Designing a minibinder against NAA15

The target is NAA15 from flowering plants (Mesangiospermae), the auxiliary subunit of the N-terminal acetyltransferase A complex.

Target sequence, possibly a single domain: MDLNIIAQISLLEECEYLERALEELHKKESKIVDKLVYKEQEVSLLVKLGHLEEGKALYWALLSMNPDNYW

Starting minibinder, 93 residues: LRRLSEAEIERLTDAEAMVALLLFRAHRLERIEDRAEAERFLRQIKAEHREAIRQGIISLEDAREFARRLRRIARRIGVHIDLDPEEDAAAAQ

A model of the two together, with the target as the first chain:
């Protein structure tokens, strides 16, 4: 389920349609079961888009969900 | 590898999108000069390929074809990987 949704978004990302990829990710949030996967993708896109402060905030939230995941 | 338009991406089936993603990642892998970085990325691609097979997103035929490509890349960069699309597909059943 999540993999097919993430594949579409990741393909947009690979082709450098970053704003569209983030748009689609937000649109599909309710359909993505694994919220860690969702947050990881969102952080990646926000950082690439230059939204560093928002990406940092999500990164800190991600660490609290999985504190063993030091990036 | 030709960059796809947004409209083209939107029209892809799940299987087509997954195959395209794997091919774009493989293309990027071939361009990584740092050996350790290339090995890490190769292992990420292997994991994505296996999961796509396990979830039934891509056909066994497409899985085999991509596996051949990834093995060729692994040989070129000197990294050993075990790819068994048939076993991965059987485990999903």
């Amino acid at each position: 389920m999540d993999l097919n949704i993430i594949a579409q978004i990741s393909l947009l990302e690979e082709c450098e349609y970053l704003e569209r990829a983030l748009e689609e990710l937000h649109k599909k949030e309710s359909k993505i079961v694994d919220k860690l996967v969702y947050k990881e993708q969102e952080v990646s896109l926000l950082v690439k888009l230059g939204h560093l402060e928002e990406g940092k905030a999500l990164y800190w939230a991600l660490l609290s969900m999985n504190p063993d995941n030091y990036w | 590898l030709r960059r796809l338009s947004e409209a083209e991406i939107e029209r892809l089936t799940d299987a087509e999108a997954m195959v395209a993603l794997l091919l774009f990642r493989a293309h990027r892998l071939e361009r990584i000069e740092d050996r350790a970085e290339a090995e890490r990325f190769l292992r990420q691609i292997k994991a994505e390929h296996r999961e796509a097979i396990r979830q039934g997103i891509i056909s066994l035929e497409d899985a085999r074809e991509f596996a051949r490509r990834l093995r060729r890349i692994a040989r070129r960069i000197g990294v050993h990987i075990d790819l068994d699309p048939e076993e991965d597909a059987a485990a999903a059943q």

The site is mostly helical. Target residues L3, A7, L11, L12 and C15 offer nonpolar surface among the polar N4, Q8 and S10. The target also presents an acidic E14, a basic R20 and, in a loop, an aromatic Y17.

All structures and binding effects described here are computed, not measured. Each variant is made from the best design so far, the incumbent, and compared with it. Edits always refer to binder residues.

1. F24R, in helix 2, is predicted to be strongly beneficial. The starting design has no reliable placement on the target, whereas this variant does, with R24 just grazing target L11, E14 and C15. A positive charge near E14 may help, though such light contacts hardly explain so large a gain. This variant becomes the incumbent.

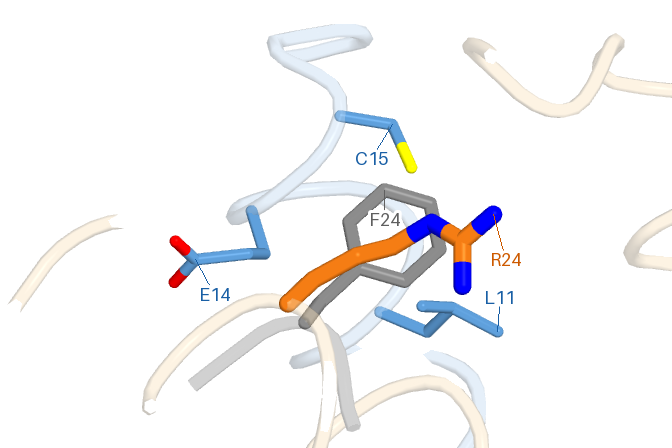
F24R is shown near target L11, E14 and C15, with the old side chain gray, the new one orange and target residues blue. The close-ups each come from a single predicted structure, whose polar contacts are dashed; the text follows the consensus of the predictions, so the two can differ.

2. D14P/R28M/I57R ranks far lower, and its binding mode is uncertain. In the incumbent, D14 hydrogen-bonds to target N4, R28 forms a salt bridge with target E14, and loop residue I57 rests against target L3 and N4. Removing a charge pair or making a nonpolar contact charged could each be costly, but the three effects cannot be separated.

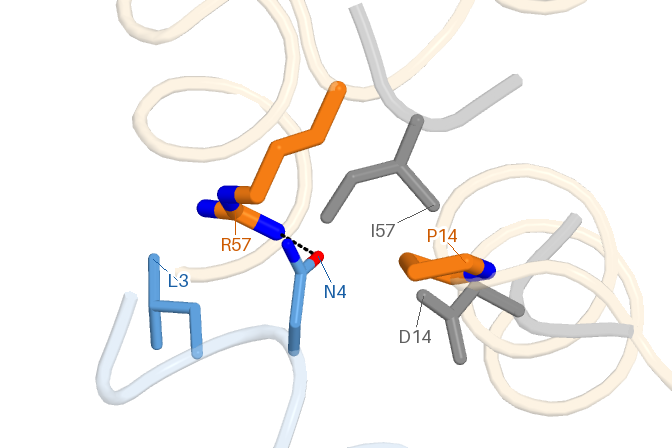
I57R and D14P are shown with target L3 and N4.

3. A20S/L21F/R25M is computed to be highly unfavorable. All three positions lie in helix 2, where A20 meets target L11, L21 lies against target S10, L11 and E14, and R25 pairs with the charge of E14. Methionine cannot keep that salt bridge, and phenylalanine may crowd the interface. With no dependable model of this complex, both explanations remain tentative.

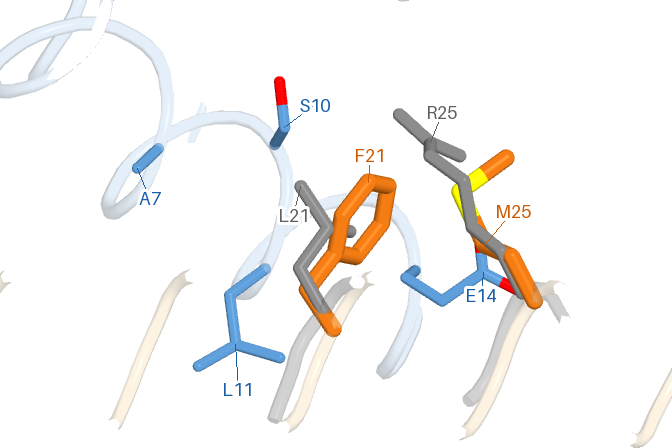
L21F and R25M are overlaid on the incumbent's pose beside target A7, S10, L11 and E14.

4. I9Y is predicted to diminish binding sharply. From helix 1, the binder's I9 nestles among target L11, L12, C15 and Y17, and with tyrosine there the binder finds no clear placement. This single edit suggests that the patch suits a compact aliphatic side chain better than a large ring with a polar tip.

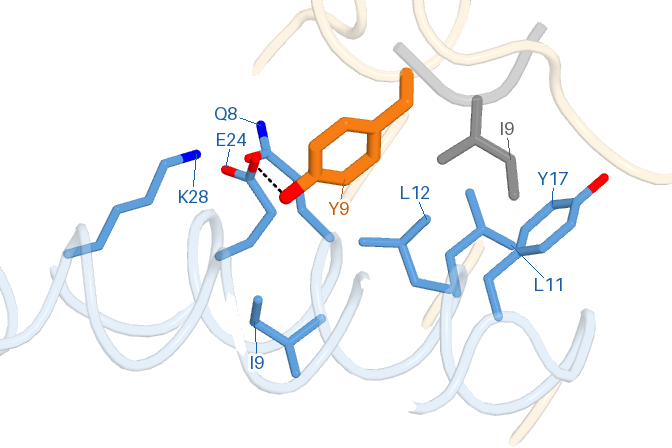
Binder edit I9Y is shown among target residues including Q8, L11, L12 and Y17.

5. S5T/E10D/R24F ranks lower. T5 brushes target Y17 as serine does, and D10 keeps the salt bridge to target R20. The restored F24 presses on target L11 and C15, while binder L21 trades contact with target E14 for A7, and binder M18 leaves A7. Losing arginine is a plausible cause, given variant 1, although the edit is not isolated here. Closer nonpolar contact evidently need not mean a better design.

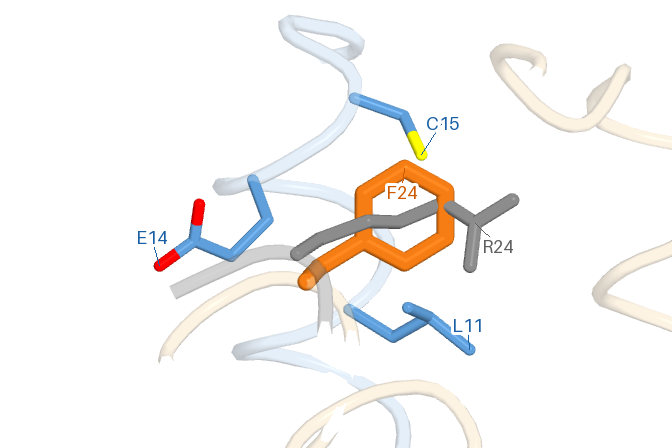
R24F is shown beside target L11, E14 and C15.

6. T13H is predicted to be strongly deleterious. T13, in the loop before helix 2, only skims target Q8, yet the histidine variant has no well-defined bound position. That faint contact does not explain the result, and an effect on loop shape is one possibility.

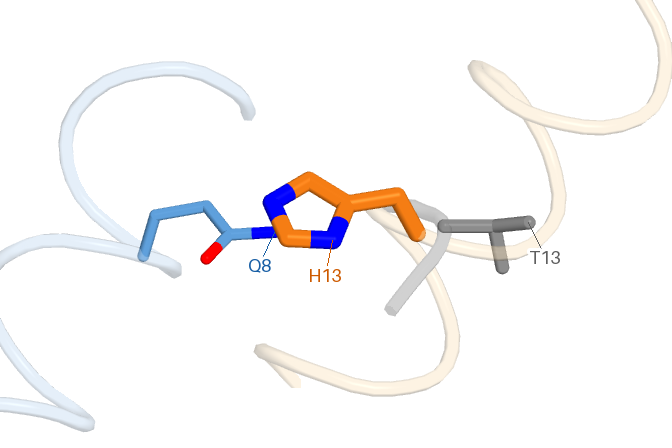
T13H is overlaid on the incumbent's pose near target Q8.

7. With R3L/E10V/L21V, predicted affinity is much lower, and no convincing complex emerges. The incumbent's loop residue R3 hydrogen-bonds to target Y17 and the backbone of target C15, while E10 pairs with target R20. Nonpolar side chains can make none of these bonds, and valine at 21 has less reach toward the target helix. Any of these changes could contribute.

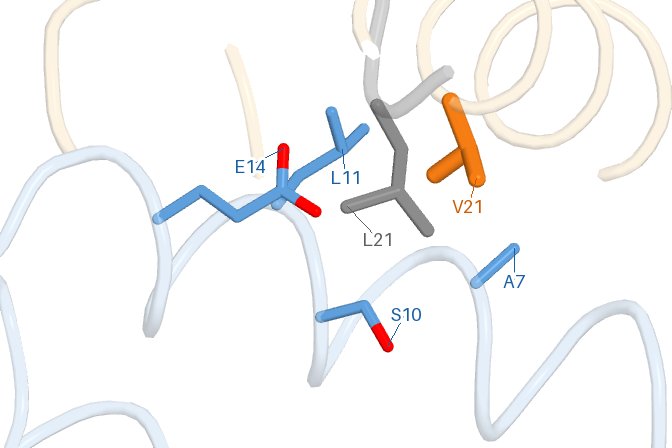
L21V is shown with target A7, S10, L11 and E14.

8. R25L/R28I/E48D ranks far lower and cannot be placed reliably. R25 and R28 both form salt bridges from helix 2 to target E14, whereas E48 in helix 3 has no lasting target contact. Stripping E14 of both partners is the likeliest explanation, though neither arginine is tested alone.

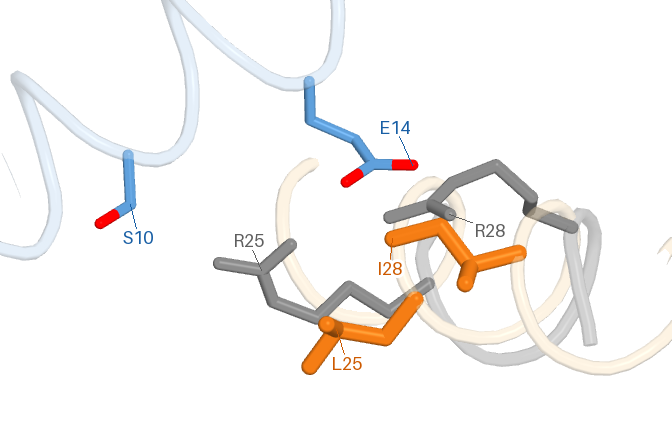
R28I and R25L are overlaid on the incumbent's pose beside target S10 and E14.

9. A20F is computed to be very unfavorable. Alanine's methyl group sits against target L11, and with phenylalanine the binding mode becomes uncertain. A hydrophobic neighbor does not guarantee room for a rigid aromatic ring, which may hold the helices apart.

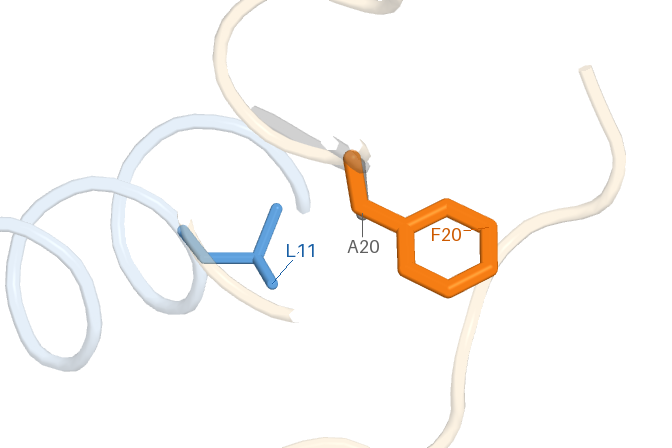
A20F is shown next to target L11.

10. S5T is predicted to be neutral. Both small hydroxyl side chains make only glancing contact with target Y17 from the binder's opening loop, so the added methyl group seems to matter little. The edit is not kept from this variant.

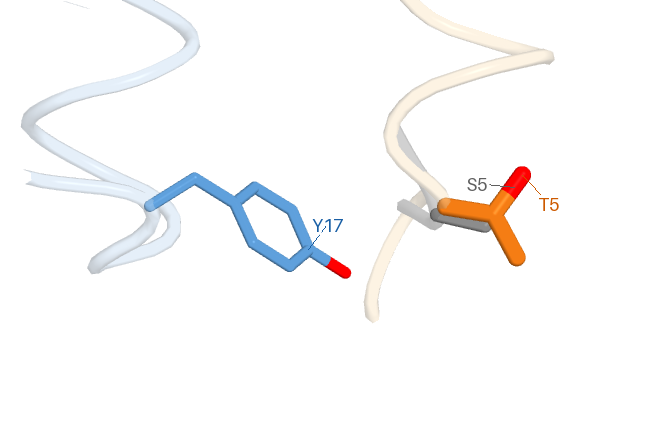
S5T is shown next to target Y17.

11. A20Q leaves predicted affinity about the same. Glutamine keeps alanine's contact with target L11, although binder M18 loses its contact with target A7. Unlike phenylalanine, this slender, flexible side chain can presumably bend away from a tight spot. The incumbent still carries F24R alone.

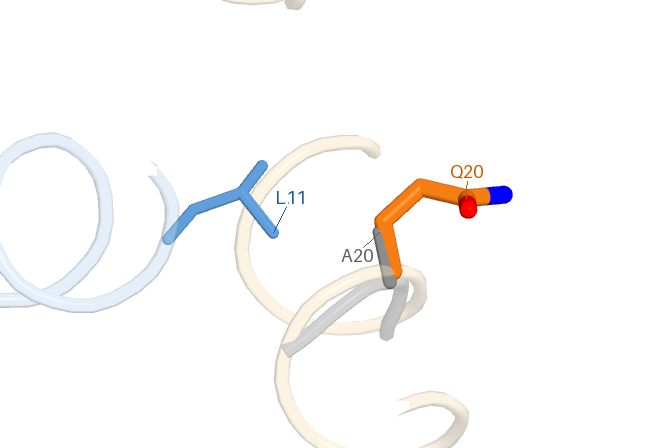
A20Q is shown next to target L11.

12. E6D/A20R/I57V is predicted to diminish binding greatly, leaving no trustworthy bound structure. In the incumbent, E6 in helix 1 lies on target Y17 and pairs with target R20. Aspartate shortens its reach, valine trims the side chain facing target L3 and N4, and arginine brings a charge beside target L11. Which matters most is unresolved.

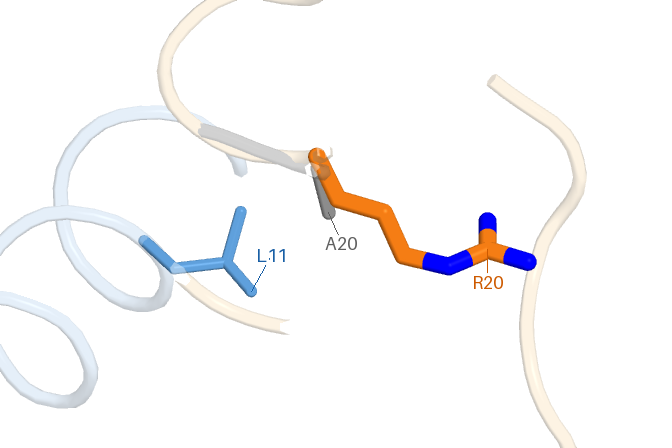
A20R is overlaid on the incumbent's pose beside target L11.

13. S5T/D14P/A20Q is predicted to boost binding. P14 rests on target N4 without aspartate's hydrogen bond, and T5 and Q20 preserve the contacts at their positions. Binder A17 gains contact with target A7, while binder L12 loses a backbone hydrogen bond to target Q8 and binder E51 leaves target L3. Since S5T and A20Q are each neutral alone, proline may help by steadying the start of helix 2, but a joint effect is also possible. All three edits pass into the new incumbent.

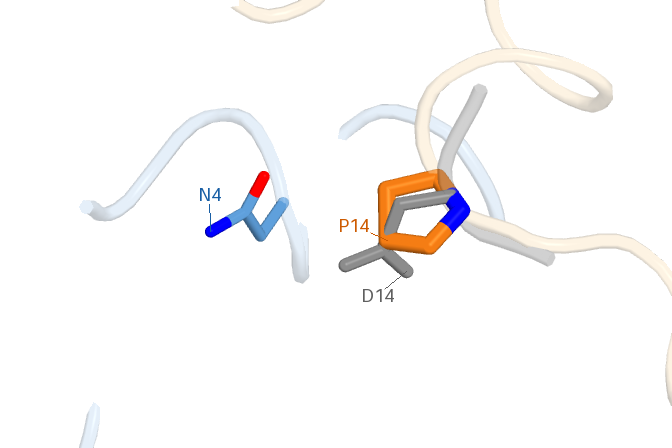
D14P is shown next to target N4.

14. E10D/A17T/E48L ranks higher. D10 retains the salt bridge to target R20, and L48 newly brushes target L3. In helix 2, T17 reaches target A7, Q8 and L11, where alanine meets only A7. Binder L21, R24 and E51 gain packing against target A7, C15 and L3 respectively, while binder L4 and L21 leave target L11 and binder M18 leaves target A7. Threonine may fill the space better, but it cannot take sole credit. This variant becomes the incumbent.

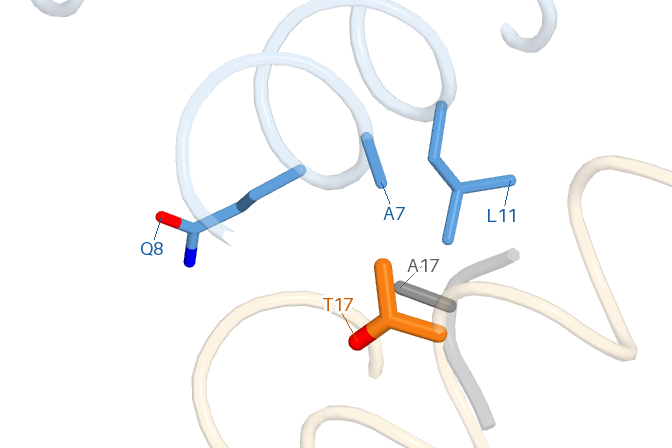
A17T is shown with target A7, Q8 and L11.

15. R3G/L12V/R24E is computed to be strongly unfavorable, with no settled position on the target. Glycine removes the side chain that hydrogen-bonds to target C15 and Y17, and glutamate at 24 probably repels target E14. Binder L12 only grazes target L11, but a structural role for this loop residue cannot be excluded.

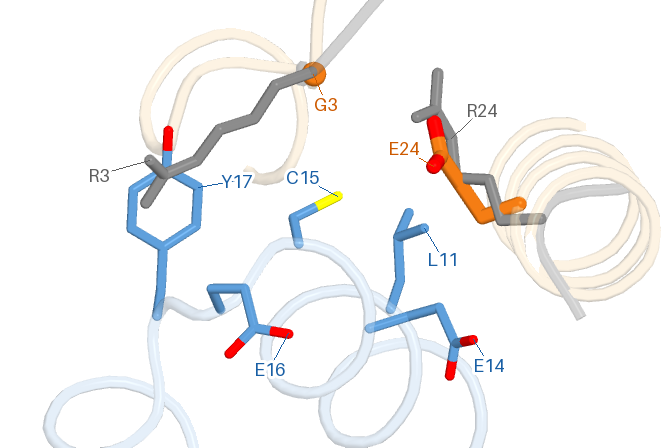
R24E and R3G are shown with target L11, E14, C15, E16 and Y17.

16. For R24H/F41L/Q55G, predicted affinity is far lower. H24 lies against target L11 instead of E14 and C15, and glycine gives up Q55's contact with target L3. Position 41, also in helix 3, has no persistent target contact either way. The binder shifts, losing the salt bridge from E6 to target R20 and the contact of I57 with target N4. The cost may therefore be spread across the interface, and the incumbent stays.

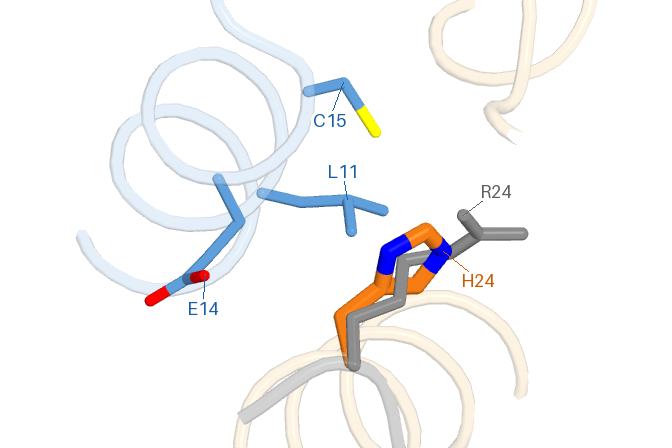
R24H is shown beside target L11, E14 and C15.

The best design overall is variant 14, which carries S5T/E10D/D14P/A17T/A20Q/F24R/E48L. It ranks far above the start, and its interface is predicted with confidence.

Final sequence: LRRLTEAEIDRLTPAETMVQLLLRRAHRLERIEDRAEAERFLRQIKALHREAIRQGIISLEDAREFARRLRRIARRIGVHIDLDPEEDAAAAQ

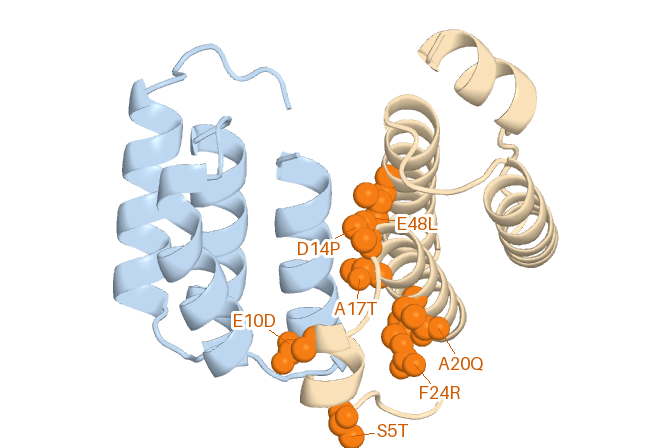
The final complex is shown with the target pale blue, the binder pale orange and side chains that differ from the start as orange spheres.

The predictions favor a binder that fits closely around target L11 and complements the charges nearby. On helix 2, this means arginine at 24, beside target E14 and C15, and arginines at 25 and 28 to form salt bridges with E14. Of these, only position 24 has the support of a single edit. On helix 1, acidic residues at 6 and 10 pair with target R20, and from the preceding loop R3 hydrogen-bonds to target C15 and Y17.

For packing, the predictions favor moderate size: isoleucine at 9, threonine at 17, alanine or glutamine at 20, and leucine at 21. Binder P14, M18, E51, Q55 and I57 cover the area around target L3 and N4, although their individual contributions are untested. The predictions argue against aromatic rings at 9 and 20, histidine at 13 and phenylalanine at 24. On the weaker evidence of combined edits, they also argue against removing R3 or the charged partners of target E14 and R20.